Scientist: The target is TsaE, a tRNA threonylcarbamoyladenosine biosynthesis protein from a Rhodospirillaceae bacterium. The site is mostly loops, mixing exposed hydrophobic and charged side chains.

The target sequence is: MIELPDEAATCTFAACLASEAVAGDIIGLSGNLGVGKTVFARAFIRTLTRPDEVVPSPTFTLMQHYDSPRLAVYHYDLYRVESDNEVEELGFDDAMANAVSLIEWPERASVPQTEQRLDILIKEVYGACAEKRHLKINVGEGWSKRFQSILAVFEATAND

The starting 64-residue minibinder is: SMSLEEKVRLLRSLIDDARRHYPRISRKTLRLYAEELEKYAGDAQMLDYYIEKLRDVMEEQPAQ

Predicted structure:
């Protein structure tokens, strides 16, 4: 479990994760409405693209594609998904070949289970500062070495 | 907590505010929100979802 004292820490962790991401990675973001999934996703995408990238959740299209010099991002919001057929049409196979998939509400569909999967549950902390969060992370085997690097960089950056 | 009726009024108010004051949010996008509002007027969770999403889009506006 990782503790994020405020929104700046949420953005810092997302940036650390983005710096280690590679093509084929699938990152799931779970948690209640308003918990900060889109804040996390925005910070992740801006790390790869540019600091002023406009990153709304892909509310009506279910998916939005972002190009960058190193790594493209497919950003999904599956909240409205009613069937797995809708998800298949979004092109997970294409994303896995060339990009990282960043998925809000991954539990709404049968998202691929691969070694490159990392799943983040973002939780509010009752009685704490409104921006404080806890992360519970399931780390796929393809992430295990990179995740240790992410934690080390995050801790060094958060202490600075 | 807000009633269904209060959530409907809030989302309608956000759509109107976005139409008047946020020119970078397209008219097509605001029509989609209006359609979802009518479709999901009886669904508290969907209304909360769309309220959150429209607020996020409005907050992402570049400074005028």
């Amino acid at each position: 479990m990782i503790e994020l004292p405020d929104e700046a820490a949420t953005c810092t962790f997302a940036a650390c994760l983005a710096s280690e991401a590679v093509a084929g990675d699938i990152i799931g973001l779970s948690g209640n409405l308003g918990v900060g999934k889109t804040v996390f996703a925005r910070a992740f995408i801006r790390t790869l693209t540019r600091p002023d990238e406009v990153v709304p959740s892909p509310t009506f299209t279910l998916m939005q594609h972002y190009d960058s010099p190193r790594l493209a991002v497919y950003h999904y919001d599956l909240y409205r998904v009613e069937s797995d057929n809708e998800v298949e049409e979004l092109g997970f196979d294409d994303a896995m070949a060339n990009a990282v998939s960043l998925i809000e509400w991954p539990e709404r569909a049968s998202v691929p289970q691969t070694e490159q999967r990392l799943d983040i549950l973002i939780k509010e902390v009752y009685g704490a500062c409104a921006e404080k969060r806890h992360l519970k992370i399931n780390v796929g085997e393809g992430w295990s070495k990179r995740f240790q690097s992410i934690l080390a960089v995050f801790e060094a950056t958060a202490n600075d | 907590s807000m009633s269904l009726e209060e959530k409907v009024r809030l989302l309608r108010s956000l759509i109107d505010d976005a139409r008047r004051h946020y020119p970078r949010i397209s008219r097509k996008t605001l029509r989609l929100y209006a359609e979802e509002l009518e479709k999901y007027a009886g669904d508290a969770q969907m209304l909360d979802y769309y309220i959150e999403k429209l607020r996020d889009v409005m907050e992402e506006q570049p400074a005028q």

How do they meet?

Colleague: Through the binder's second and third helices. Every structure and binding outcome here comes from computation rather than experiment. Each mutant is made from, and compared with, the best design so far, called the template.

Scientist: What happens with E36D, M46A, Y49I and Y50W?

Colleague: The predicted effect is strongly negative. In the template, Tyr49 hydrogen-bonds to target Asp77, Tyr50 and Glu36 engage target Phe60 and Arg80, and Met46 rests against target Tyr79. The mutant has no reliable placement, so losing the tyrosine hydroxyls is only a possible cause.

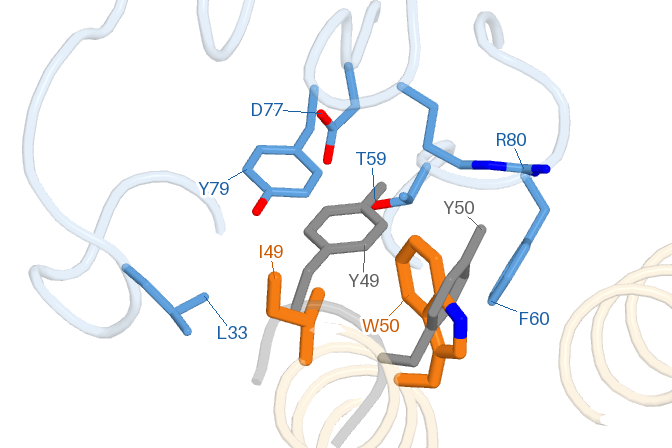
Y49I and Y50W near target Phe60, Asp77, Tyr79 and Arg80, with old side chains gray, new ones orange and target residues blue. Dashes in these pictures mark polar contacts in a single prediction; the description keeps to bonds found in a majority of the models.

Scientist: And E36D with E60Q?

Colleague: Their predicted effect is positive, and both enter the template. The shorter Asp36 leaves target Phe60 but keeps the salt bridge to Arg80. Binder Gln60 trades salt bridges with target Arg42 and Arg46 for a hydrogen bond to Arg42, retaining the bond to Val55's backbone. These contacts don't readily explain the gain.

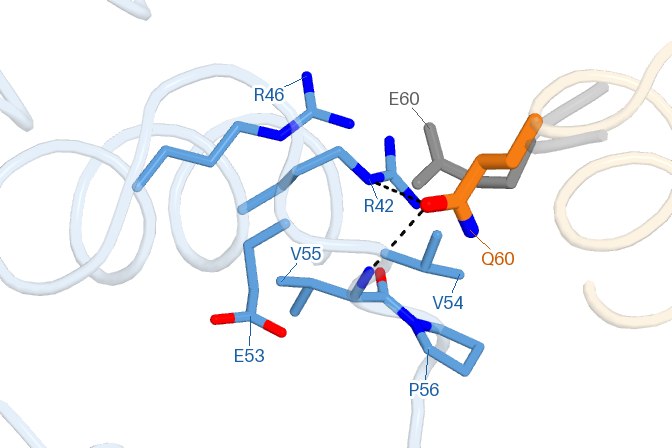
E60Q beside target Arg42, Arg46 and Val55.

Scientist: What about L32A, D36A, Y50Q and K53F?

Colleague: The predicted effect is very negative, with no dependable pose. The template's Lys53 pairs with target Asp77 and Glu104 and hydrogen-bonds to Thr38 and Ser57. Phenylalanine can do neither, though the accompanying edits also remove side chains that meet target Phe60 and Arg80.

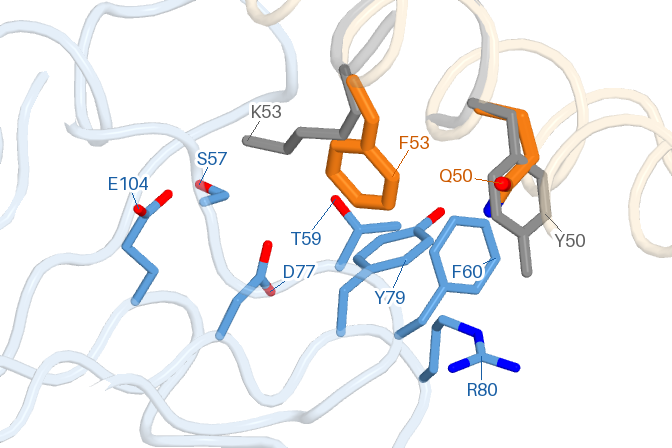
K53F and Y50Q overlaid on the template's pose, near target Asp77, Arg80 and Glu104.

Scientist: What does L32N do alone?

Colleague: Its predicted effect is neutral, so the template stays. Asparagine lies against target Phe60 as leucine does, suggesting this second-helix position needn't be hydrophobic.

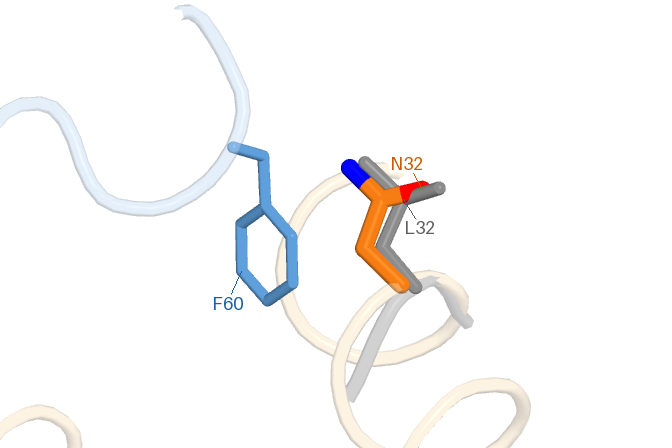
L32N beside target Phe60.

Scientist: How about Y49D with K53R?

Colleague: The prediction is sharply negative, and the binder's placement becomes uncertain. Aspartate removes a ring nestled among target Leu33, Thr59 and Tyr79 and may repel Asp77. Arginine keeps the charge but may fit lysine's polar niche poorly. Either could be responsible.

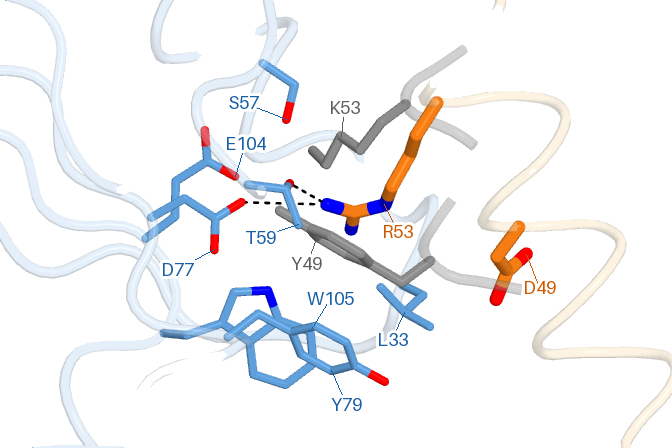
K53R and Y49D near target Leu33, Asp77, Tyr79 and Glu104.

Scientist: And L32N, Y50L, V57Y and A63P?

Colleague: Together they have a positive predicted effect, and all carry forward. Binder Tyr57 covers target Val54 and Pro56, whereas valine only grazes Pro56. Binder Gln60 gains packing against target Val54 and Val55 but loses its hydrogen bond to Arg42. The added packing may outweigh Leu50 giving up tyrosine's close contacts with target Thr59, Phe60 and Arg80. Binder Asn32 still meets target Phe60, and Pro63 has no lasting partner.

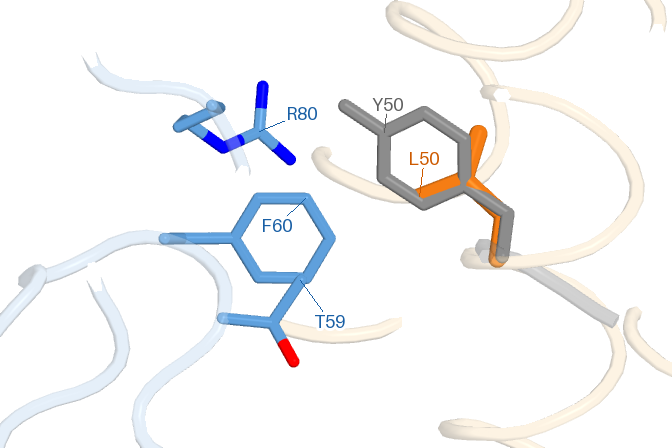
Y50L near target Thr59, Phe60 and Arg80.

Scientist: What comes of K28E, D36E, M46P and Y57L?

Colleague: A large negative predicted effect. Binder Pro46 scarcely reaches methionine's partner, target Tyr79, and could distort the third helix. Binder Leu57 keeps target Pro56 but loses Val54, while binder position 28 stays off the interface. Gains such as Glu36 reaching target Phe60 don't compensate.

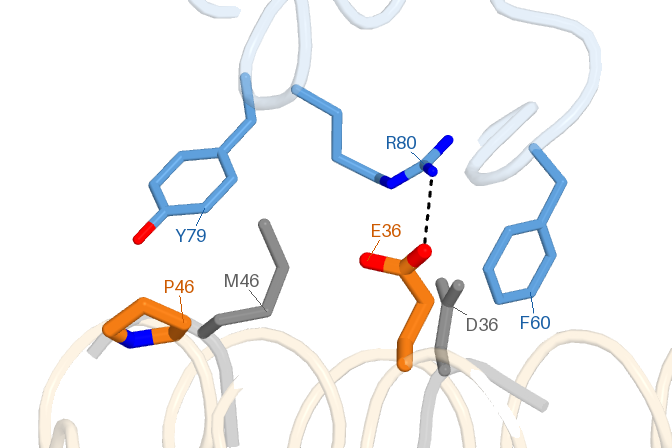
D36E and M46P near target Phe60, Tyr79 and Arg80.

Scientist: And Y40Q with M46I?

Colleague: The predicted effect is negative. Binder Gln40 loses tyrosine's faint touch on target Arg80, while Ile46 still meets target Tyr79. Packing elsewhere even increases, so the contacts leave the decline unexplained.

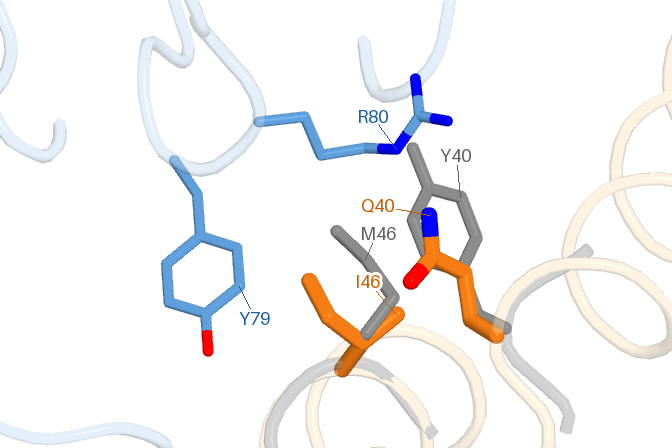
M46I and Y40Q beside target Tyr79 and Arg80.

Scientist: What about R19Q and A44P?

Colleague: The predicted effect is neutral, and neither is kept. These positions, in the binder's first and third helices, make no sustained target contact before or after.

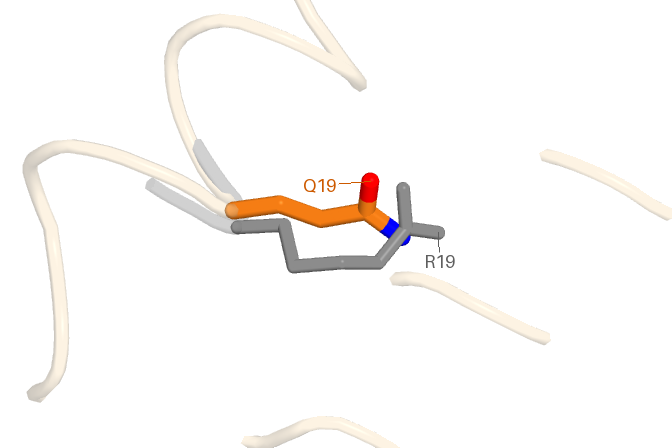
R19Q, with no target residue near enough to draw.

Scientist: How does Q45D fare?

Colleague: It is predicted to be neutral and isn't retained. This binder residue hydrogen-bonds to target Tyr79 through its backbone, which either side chain allows.

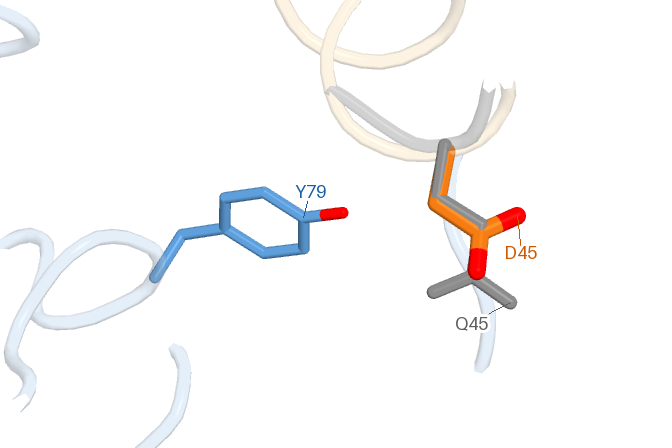
Q45D beside target Tyr79.

Scientist: And Y33F with D36A?

Colleague: That pair has a negative predicted effect. Both new side chains touch target Phe60, but alanine cannot form the salt bridge to Arg80, and binder Tyr57 slips off target Val54. Those losses may outweigh new polar contacts with target Glu82, although Y33F could contribute too.

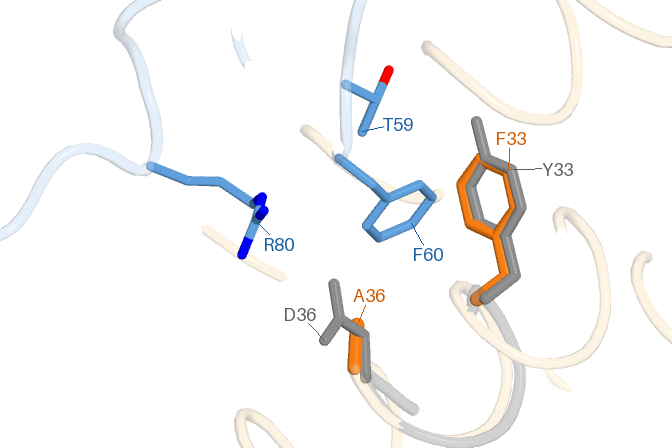
Y33F and D36A near target Thr59, Phe60 and Arg80.

Scientist: What does Q61L do?

Colleague: Its predicted effect is positive, and it joins the template. Glutamine, in the loop after the binder's third helix, has no steady partner, whereas leucine settles against target Val54. Burying that hydrophobic surface probably explains the gain.

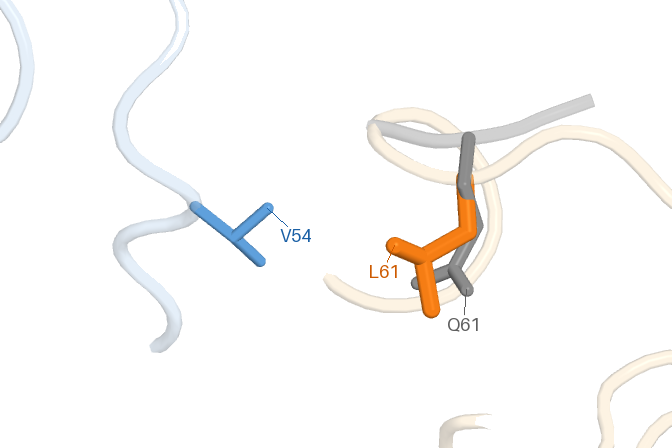
Q61L beside target Val54.

Scientist: How about Y33G, Y49F, L50E and Y57F?

Colleague: The prediction is strongly negative, and no trustworthy pose emerges. Binder Gly33 lacks the ring that meets target Phe60, and Phe49 lacks the hydroxyl that bonds to target Asp77. Binder position 50 also gains a charge and 57 loses its hydroxyl, so the cause can't be isolated.

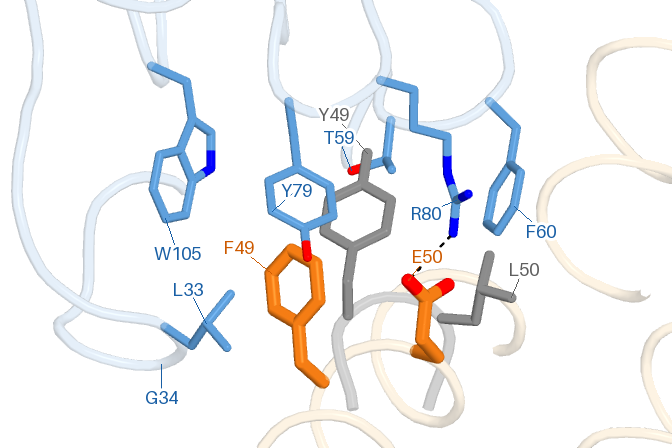
Y49F and L50E near target Leu33, Thr59, Phe60, Tyr79 and Arg80.

Scientist: And T29S, L50M, K53G and D56G?

Colleague: Their predicted effect is heavily negative. Binder Gly53 loses the salt bridges to target Asp77 and Glu104, and Gly56 the one to target Arg42. Glycines may also loosen the helix. Binder Ser29 and Met50 meet target Phe60 and Arg80 respectively, but the whole binder shifts, losing hydrogen bonds to target Gly34 and Tyr79.

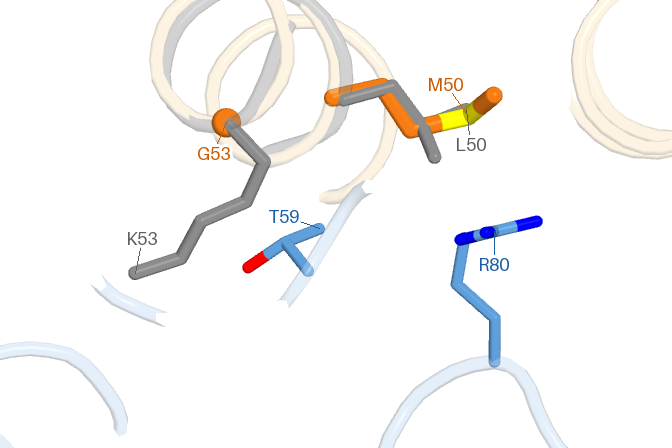
K53G and L50M near target Thr59 and Arg80, with the template overlaid on the new pose.

Scientist: What about L4V?

Colleague: The predicted effect is neutral, leaving the template unchanged. Neither side chain engages the target from this first-helix position.

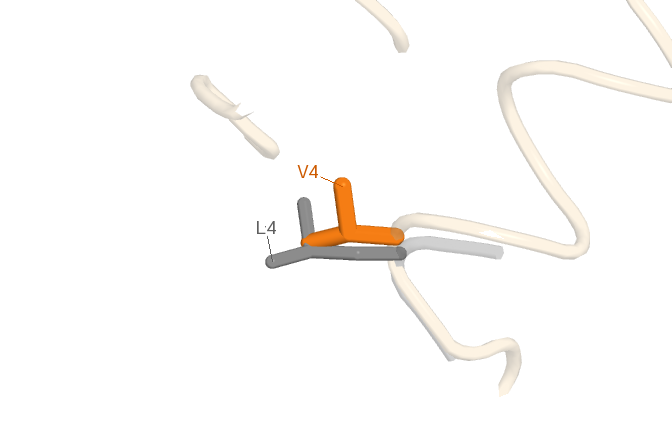
L4V, with no target residue close enough to show.

Scientist: And N32D with Q60S?

Colleague: The effect is predicted to be negative. Binder Asp32 still meets target Phe60, but Ser60 loses glutamine's packing against target Arg42, Val54 and Val55 and its hydrogen bond to Val55's backbone. Binder Lys53 also loses its bond to target Ser57. Serine may be too short, though N32D isn't ruled out.

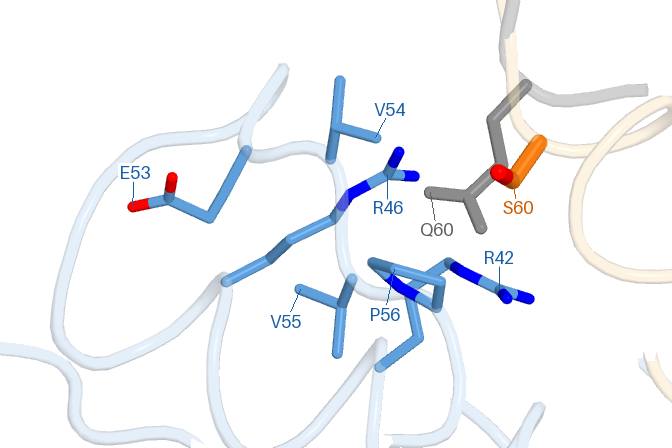
Q60S near target Arg42, Arg46, Val54 and Val55.

Scientist: Which design is best overall?

Colleague: The template carrying L32N, E36D, Y50L, V57Y, E60Q, Q61L and A63P, whose predicted binding is far better than the starting design's.

Its sequence is: SMSLEEKVRLLRSLIDDARRHYPRISRKTLRNYAEDLEKYAGDAQMLDYLIEKLRDYMEQLPPQ

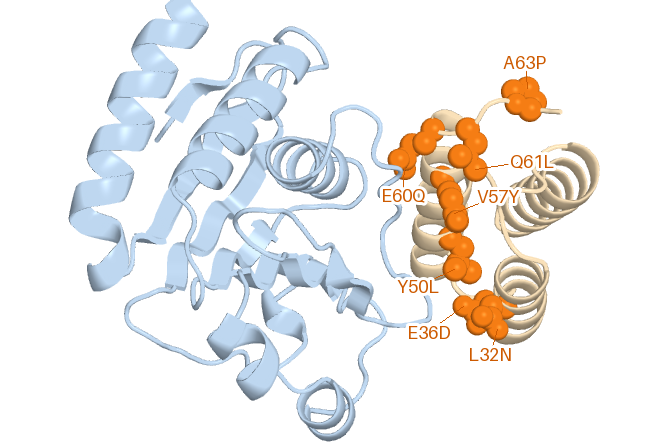
The final complex, with the target pale blue, the binder pale orange and side chains changed from the start as orange spheres.

Scientist: So what does this target want from a binder?

Colleague: The predictions favor a third helix with Tyr49 bonding to target Asp77, Lys53 pairing with target Asp77 and Glu104, and Asp56 pairing with target Arg42. Nearby, binder Met46 lies against target Tyr79, and binder Glu52 bonds to target Gly34's backbone. On the second helix, they favor Tyr33 against target Phe60 and an acidic residue at 36 facing target Arg80.

For the target's Val54 to Pro56 loop, they favor a broad ring at binder position 57, a long polar side chain such as glutamine at 60, and a hydrophobic leucine at 61, the only gain traced to a single edit. Binder positions 32 and 45 appear more tolerant.

They disfavor glycine or proline at helical contact positions, and trimming away side chains that form salt bridges. Above all, every mutant replacing binder Tyr49 or Lys53 has a strongly negative predicted effect, although each carries other edits too.